# Fitting an antibody Fv to a helix of a DUF1508 protein

The site on this DUF1508 domain-containing protein from Pseudonocardiaceae posed a mixed chemical problem: a helix rich in leucine and isoleucine, with acidic and basic side chains in and around it. A binder had to cover nonpolar surface without stranding those charges away from water.

Target sequence: MGEADRWRWRMSGYDDRVHAFPSDERPASFVEAACTHSVPFGKIRSTHEGPRCLACLLIIGDRLAEQHSISAFDQ

Starting Fv: VH: EVQLVQSGAEVKKPGESLKISCRGSGYNATYYAIGWVRQMPGKGLEWMGIIHPYFSYIRYSPSFQGQVTISADKSINTAYLQWSSLKASDTAMYYCARLSYSRSGRGHFRDYWGQGTLVTVSS VL: DIQMTQSPSSLSASVGDRVTITCRASQSISDKLNWYQQKPGKTPKLLIYAASSLESGVPSRFSGSGSGTDFTLTISSLQPEDFATYYCQQTYDDVFFSFGQGTKVEIK

The two are predicted to dock like this:
Amino acid sequence: MGEADRWRWRMSGYDDRVHAFPSDERPASFVEAACTHSVPFGKIRSTHEGPRCLACLLIIGDRLAEQHSISAFDQ
Amino acid sequence: EVQLVQSGAEVKKPGESLKISCRGSGYNATYYAIGWVRQMPGKGLEWMGIIHPYFSYIRYSPSFQGQVTISADKSINTAYLQWSSLKASDTAMYYCARLSYSRSGRGHFRDYWGQGTLVTVSS
Amino acid sequence: DIQMTQSPSSLSASVGDRVTITCRASQSISDKLNWYQQKPGKTPKLLIYAASSLESGVPSRFSGSGSGTDFTLTISSLQPEDFATYYCQQTYDDVFFSFGQGTKVEIK
Repeated sequence: MGEADRWRWRMSGYDDRVHAFPSDERPASFVEAACTHSVPFGKIRSTHEGPRCLACLLIIGDRLAEQHSISAFDQ
Repeated sequence: EVQLVQSGAEVKKPGESLKISCRGSGYNATYYAIGWVRQMPGKGLEWMGIIHPYFSYIRYSPSFQGQVTISADKSINTAYLQWSSLKASDTAMYYCARLSYSRSGRGHFRDYWGQGTLVTVSS
Repeated sequence: DIQMTQSPSSLSASVGDRVTITCRASQSISDKLNWYQQKPGKTPKLLIYAASSLESGVPSRFSGSGSGTDFTLTISSLQPEDFATYYCQQTYDDVFFSFGQGTKVEIK
């Protein structure tokens, strides 16, 4: 499973920005995005349309970069 | 190891087009955002905009929206800054910088800067 | 837009002086503030991140303080290599990482 598949982009009802939330999340009091933005599960909107959180983009991008360089380290 | 190498200095006339480049090496540029910064002669640093090639994310500061085009070619690890019609007021040094977000560094950007591209626009 | 205002715009100082530069944000930015040093013809160099954290390899005479809207860069004993222009940058806004207008530190 690639790093991109671990995240689901959804709008937060707290700040009206699209954050990366864990893709296998369960209903809970609060769910934490990659950037640590925390929001009640019921406040996560179903849309992925809207202004994306730059911190989430940078964090997920950095993780993707690490994933694609792992074989170089293992050698 | 990580390097950002910008294209060479340009001397242009008003009304001409220009595309300057920022090529990354020593890392996979596809997964990192590139920001562009203008510095007019004797003036301060101005944030122009950002591109994240993997996410196709492009944003401009309000002062630069519609004034320039930011783009990238992922296949050659290169970001671009482009004008369709240069003005004398576009005379400046232009920097690119790679942005990465470190959670272990309390959520600050670790940046690597290109050497700058001097653009001179005069008749 | 988060506007960053530095004070002073320039100052003259002697080697050994204590130098203080301030930066004010138009709204609270928590501790999301960087300080950069730039010498003529050179790229900017990160000195301080997260308002008060010293970047690796930066001399301990540099320190940063503040949170919210008011931030300070202090050089405890100015050295010859510290004559430069200093910029603050906010990293709170997810869209724009605006800079202050700069503070030039010159030889008295």

Binder residues are labelled heavy or light and numbered sequentially along each chain, not by an antibody scheme; residues without a chain label belong to the target. Each mutant was made from the best design so far, called the template, and compared with it. All structures and effects here are a model's predictions, plausible but untested by experiment.

## Heavy Y32→W and F55→R

This mutant was a far poorer predicted binder. In the template, heavy Y32 in CDR-H1 lay against A65, while heavy F55 in CDR-H2 covered W9, L57 and I60. The mutant could not be placed reliably, so the cost of bringing a charge to that nonpolar patch was only a plausible explanation.

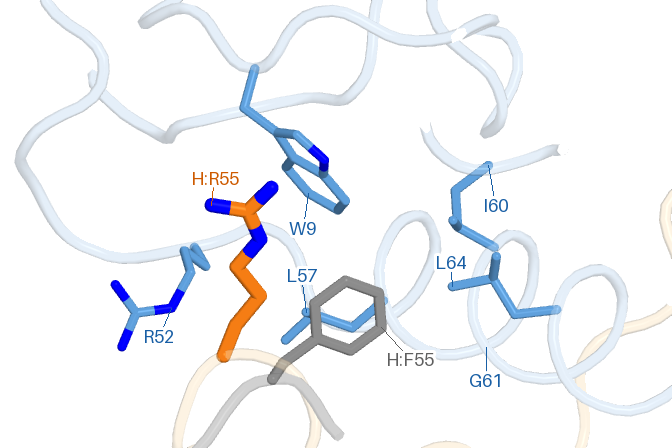
Heavy F55→R near target W9, L57 and I60, with the old side chain gray, the new one orange and target residues blue. Here and below, any dashes link polar atoms that lie close in one sampled model; the text follows the consensus of the predictions, so the two can differ.

## Heavy A33→G, Y54→F, S100→T and F109→I

The predicted effect was neutral, and the template stayed. Heavy F54 still met L64 and heavy I109 still met L58, suggesting that nonpolar replacements could do both jobs. Heavy G33 remained at the edge of L58, and a new hydrogen bond from heavy T100 to D62 brought no net gain.

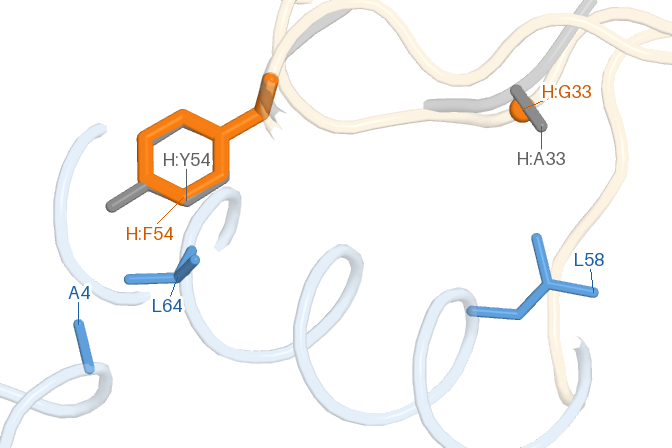
Heavy Y54→F and A33→G with target A4, L58 and L64.

## Heavy Y31→F and H52→F

Together these substitutions were predicted to strengthen binding, and both entered the template. In CDR-H1, heavy F31 gave up the tyrosine's hydrogen bond to H68 but stayed against L64, A65 and H68 and reached G61. In CDR-H2, heavy F52 settled onto L57 and L58, which histidine had only grazed. Heavy Y32 also gained a hydrogen bond to D62 as the heavy Y101 backbone lost its own. Better coverage of the leucines probably helped, though neither substitution was tested alone.

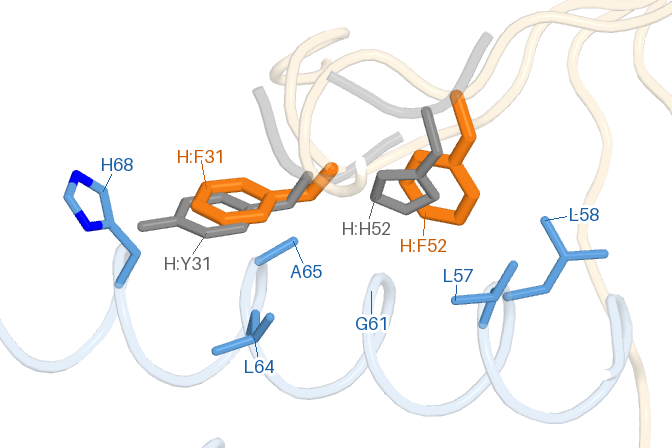
Heavy Y31→F and H52→F with target L57, L58, L64, A65 and H68.

## Heavy Y101→E and light D94→T

The pair was expected to hurt and was not kept. Heavy Y101 in CDR-H3 had covered A55, L58 and I59; glutamate lost A55 and put a charge beside the others. In CDR-L3, light T94 touched R17 and C53 but lacked the aspartate's salt bridge to R17 and hydrogen bond to the L54 backbone. Either change could have been responsible.

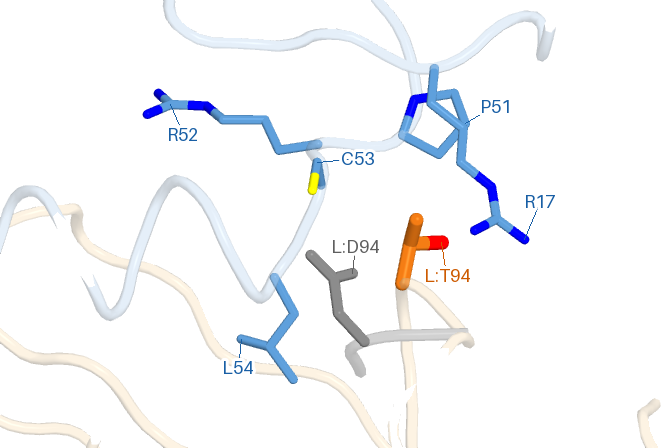
Light D94→T near target R17, C53 and L54, with the old binder overlaid on the new pose.

## Heavy F55→K, S56→E and R103→W, light D93→E

The predicted effect was strongly negative. Heavy F55 had rested on L57 and I60, and heavy R103 in CDR-H3 had bonded to the A34 backbone while touching T36 and I59. Heavy S56 and light D93 had been peripheral. No dependable structure emerged to explain the result, although a charge had again replaced heavy F55.

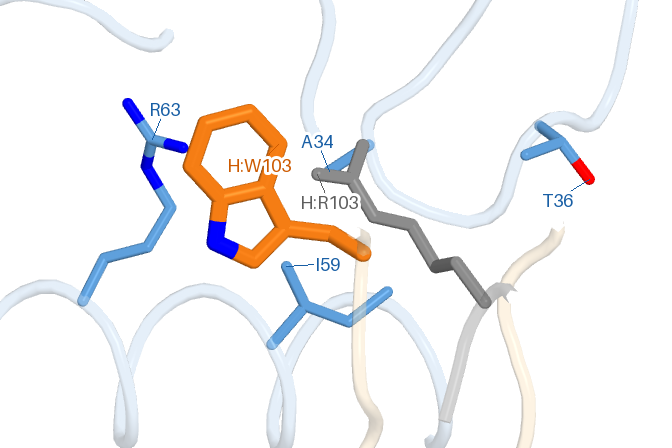
Heavy R103→W with target A34, T36, I59 and R63.

## Heavy Y57→K and Y101→S

Binding was predicted to weaken sharply. Heavy Y57 in CDR-H2 had leaned on target L57, whereas lysine sat near R52, where repulsion was likely. Heavy S101 kept I59 and made a backbone hydrogen bond to D62 but no longer reached A55 or L58. The binder also shifted, and heavy Y32 lost its hold on D62.

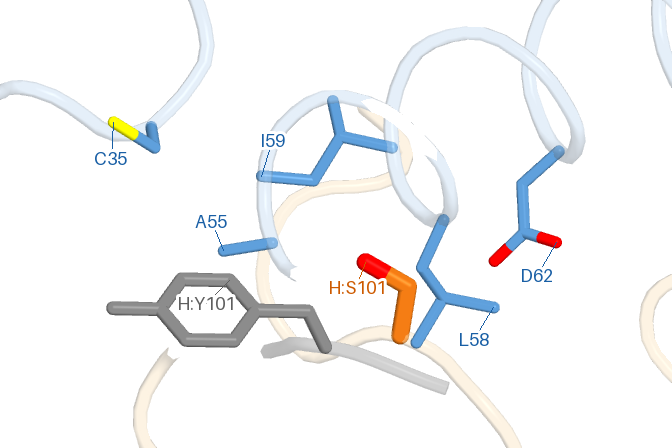
Heavy Y101→S with target A55, L58, I59 and D62.

## Heavy A33→L, F55→E and S100→V, light D94→W

The result was a much poorer predicted binder. Heavy E55 traded contact with L57 and I60 for a salt bridge to R52. Light W94 reached P51 and the R52 backbone, leaving light D93 to pair with R17. Heavy L33 gained L57 and L58, while heavy V100 stayed marginal. The new contacts apparently could not repay the losses, which included the bond from heavy Y32 to D62.

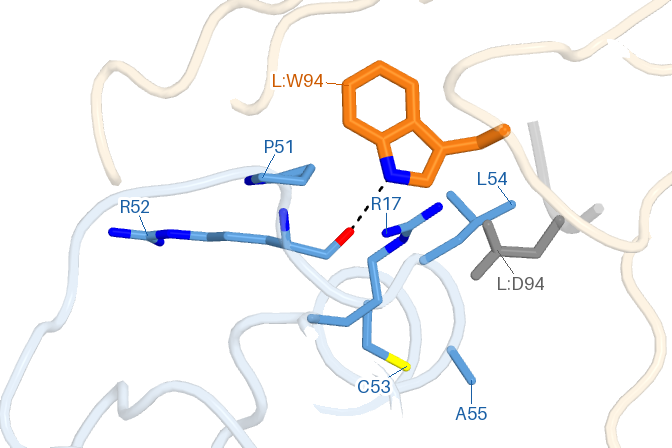
Light D94→W with target R17, P51, R52 and L54.

## Heavy F55→Y and light D94→T

These substitutions had a negative predicted effect. Heavy Y55 touched W9 and L57 but lost I60 and the backbone hydrogen bond to R52. Light T94 offered R17 a neutral hydrogen bond in place of a salt bridge and no longer bonded to the L54 backbone. The costs of adding a hydroxyl and removing a charge could not be separated.

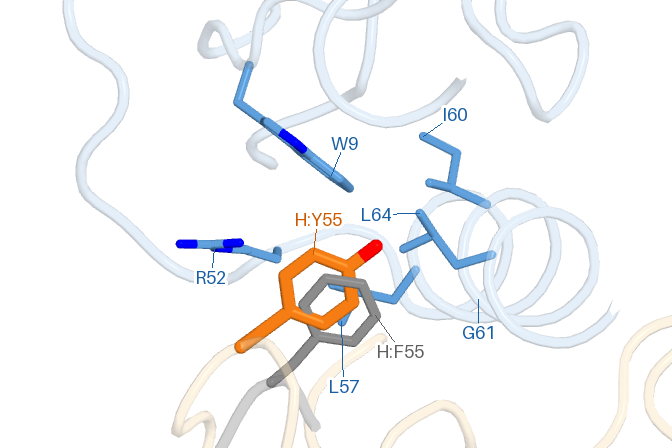
Heavy F55→Y with target W9, R52, L57 and I60.

## Heavy L99→M, R103→Y and F109→S, light D94→G

Predicted binding was essentially unchanged, and the template was retained. In CDR-H3, heavy M99 preserved contact with L58, but heavy Y103 and S109 disengaged from the target. Light G94 merely brushed L54. Light D93 took over the salt bridge to R17, which may have compensated, but the contacts did not fully explain why so much loss was tolerated.

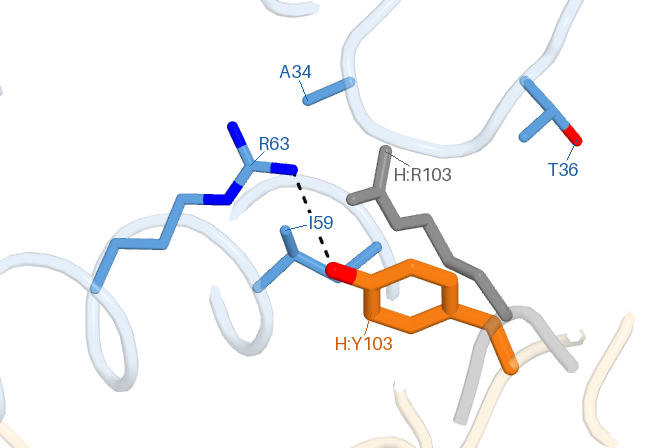
Heavy R103→Y with target A34, T36, I59 and R63.

## Heavy F31→H and L99→P

This combination was expected to hurt badly. The more polar heavy H31 kept L64 and A65 but lost G61 and H68. Heavy P99 still touched L58, yet heavy R103 let go of A34 and I59, and heavy Y32 lost its bond to D62. Proline restricts the backbone and may have distorted CDR-H3.

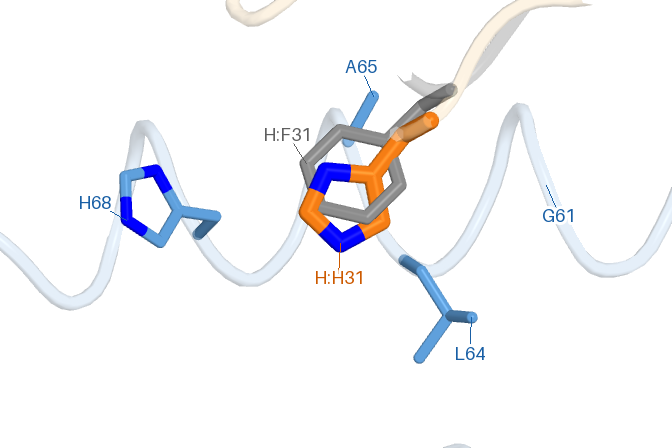
Heavy F31→H with target G61, L64, A65 and H68.

## Heavy Y57→F and Y101→N

Replacing both tyrosines was predicted to weaken binding. Heavy F57 kept target L57 and added L54. Heavy N101 gained a backbone hydrogen bond to D62 but lost A55 and set a polar amide against L58 and I59, probably a poor match. Heavy Y32 also parted from D62, and heavy L99 from L58.

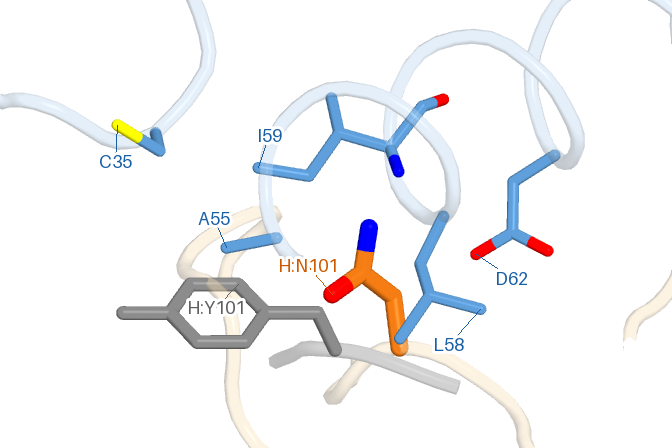
Heavy Y101→N with target A55, L58, I59 and D62.

## Heavy Y57→I, S100→W and Y101→M, light D94→W

This mutant was a poorer predicted binder. Heavy I57 and M101 preserved the tyrosines' nonpolar contacts, and heavy W100 hardly reached the target. Light W94 lay against R17 without the former salt bridge. Losses elsewhere may also have mattered: heavy I50 left L54, heavy F52 left L58, and heavy Y32 stopped bonding to D62.

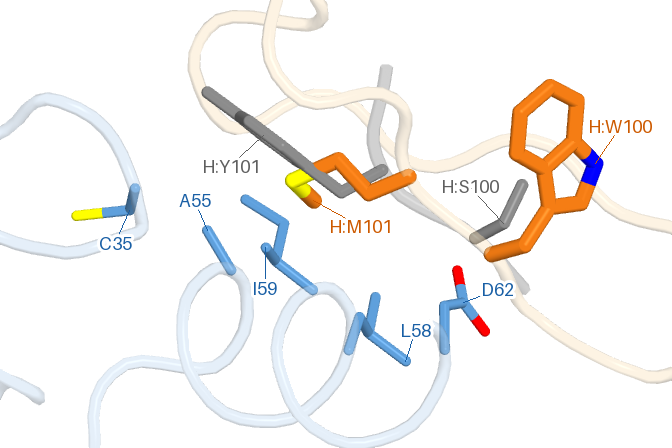
Heavy Y101→M and S100→W with target A55, L58, I59 and D62.

## Heavy Y32→F and S100→L

Little difference in binding was predicted, so neither substitution was adopted. Heavy F32 lost the tyrosine's hydrogen bond to D62 and its contact with A65, while heavy L100, like serine, only skimmed L58. That hydrogen bond therefore seemed dispensable, and its loss alone was unlikely to explain the earlier setbacks.

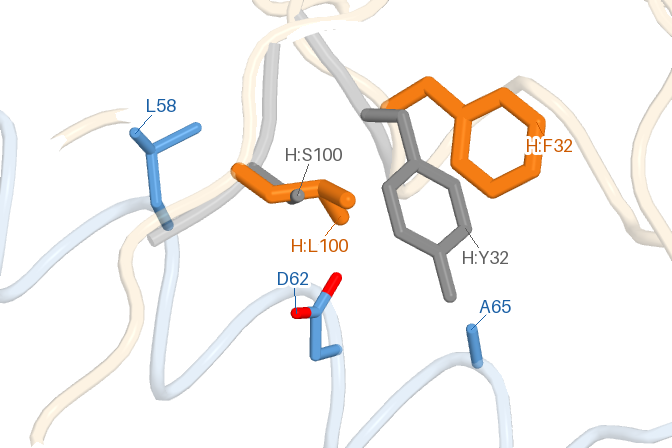
Heavy Y32→F and S100→L with target L58, D62 and A65.

## Heavy F31→Y, Y32→W and F55→H, light Y92→L

A large negative effect was predicted. Heavy Y31 regained its hydrogen bond to H68, but heavy W32 lost D62, and heavy H55 kept L57 without I60 or R52. Light Y92 had been marginal, and leucine there made no lasting contact. The whole binder shifted, possibly because neither heavy W32 nor heavy H55 fitted as its predecessor had.

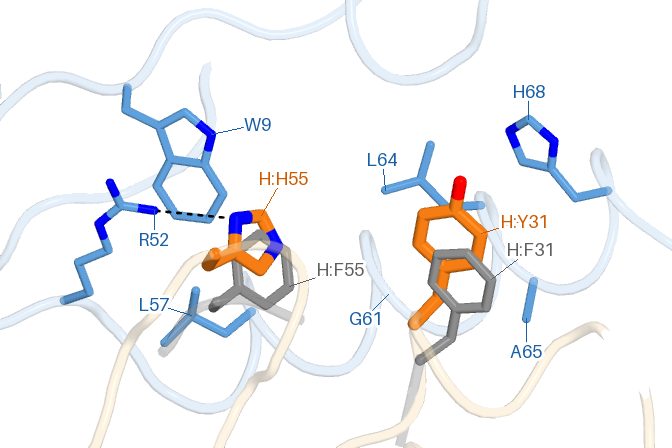
Heavy F31→Y and F55→H with target W9, L57, L64 and H68.

## Heavy Y32→E and F52→V, light D93→E and F97→Y

These changes were predicted to weaken binding greatly. Heavy E32 replaced a hydrogen bond to D62 with a nearby like charge, and the short heavy V52 no longer covered L57 and L58. Both looked more costly than the CDR-L3 changes, where light E93 gave up only a faint contact and light Y97 still met L54.

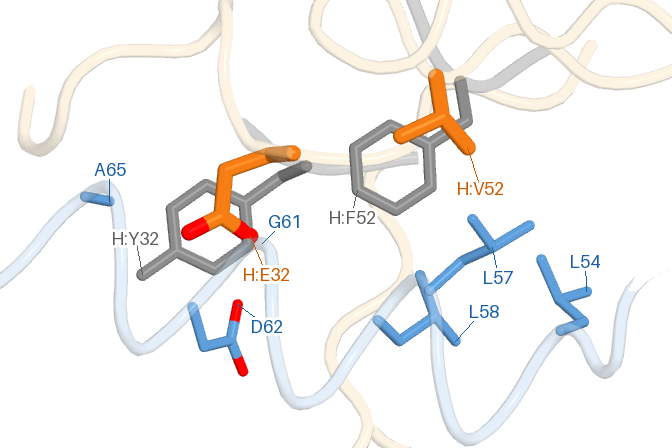
Heavy Y32→E and F52→V with target L54, L57, L58 and D62.

## Heavy R59→W, G105→D and H108→I, light F97→L

This mutant was a better predicted binder and became the template. None of the replaced heavy residues had engaged the target steadily. Now heavy W59 in CDR-H2 rested on P51, and heavy I108 in CDR-H3 covered L54, A55 and L58. Heavy D105 stayed out of contact, and light L97 kept L54. Heavy Y57 gained a hydrogen bond to the R52 backbone as heavy F55 lost its bond to that residue. Wider nonpolar coverage was the likely benefit, though no substitution could be credited individually.

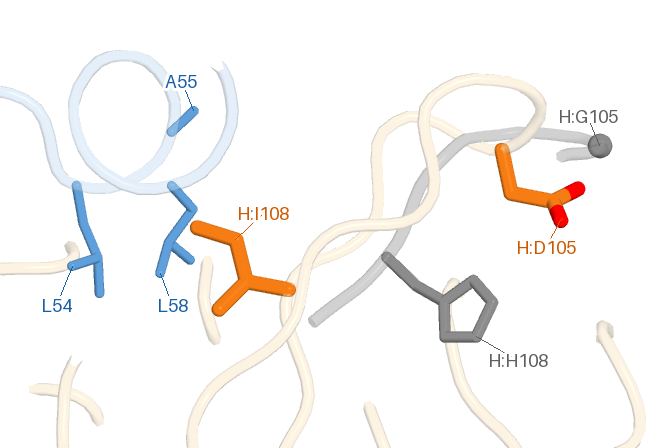
Heavy H108→I and G105→D with target L54, A55 and L58, the old binder overlaid on the new pose.

## Heavy F31→Y and Y57→F

The exchange was expected to hurt, and the template stood. Heavy Y31 bonded to H68 again, while heavy F57 kept target L57 but lost both the contact with R52 and the hydrogen bond to its backbone. Heavy W59 also left P51. A hydroxyl thus appeared more useful at heavy position 57 than at heavy position 31.

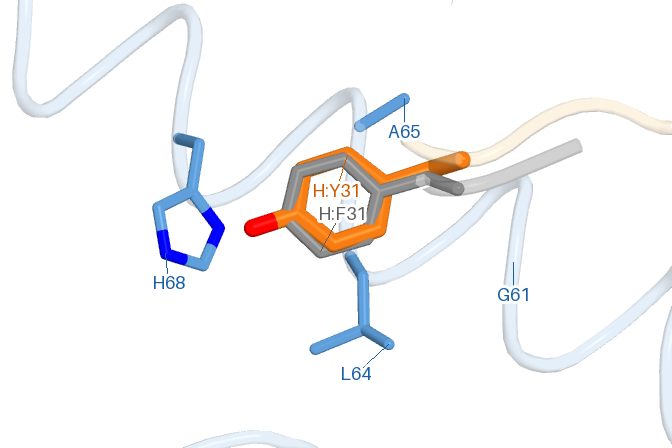
Heavy F31→Y with target G61, L64, A65 and H68.

## The resulting design and what the predictions favored

The best design carried heavy Y31→F, H52→F, R59→W, G105→D and H108→I with light F97→L. It was a better predicted binder than the starting Fv, and its interface was modelled with moderate confidence.

Final Fv: VH: EVQLVQSGAEVKKPGESLKISCRGSGYNATFYAIGWVRQMPGKGLEWMGIIFPYFSYIWYSPSFQGQVTISADKSINTAYLQWSSLKASDTAMYYCARLSYSRSDRGIFRDYWGQGTLVTVSS VL: DIQMTQSPSSLSASVGDRVTITCRASQSISDKLNWYQQKPGKTPKLLIYAASSLESGVPSRFSGSGSGTDFTLTISSLQPEDFATYYCQQTYDDVFLSFGQGTKVEIK

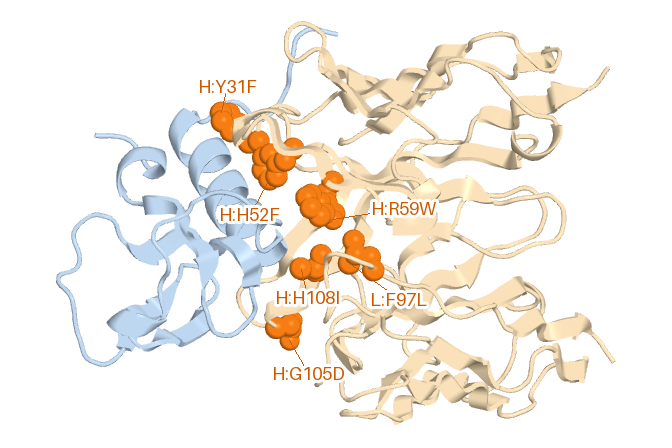
The final complex, with the target pale blue, the binder pale orange and side chains that differ from the start as orange spheres.

The predictions favored broad nonpolar coverage of the helix: phenylalanine at heavy 31 over L64 and A65, at heavy 52 over L57 and L58, and at heavy 55 over W9, L57 and I60, with tyrosine at heavy 101 over A55, L58 and I59. Aliphatic side chains at heavy 99, heavy 108 and light 97 surrounded L54, and heavy W59 extended the surface to P51. At the rim, the preferred design used heavy Y57 to bond to the R52 backbone and an acid at light 93 and 94 to pair with R17. Heavy Y32 and R103 met the target's acids, although each had been replaced in an earlier template without a net predicted cost.

The predictions argued against charged or small polar residues on the nonpolar face, a short side chain at heavy 52, like charges beside R52 or D62, and possibly proline at heavy 99. Every mutant that replaced heavy F55, Y57 or Y101 was a poorer predicted binder, so these were the residues most worth preserving, with the caution that none was ever changed alone.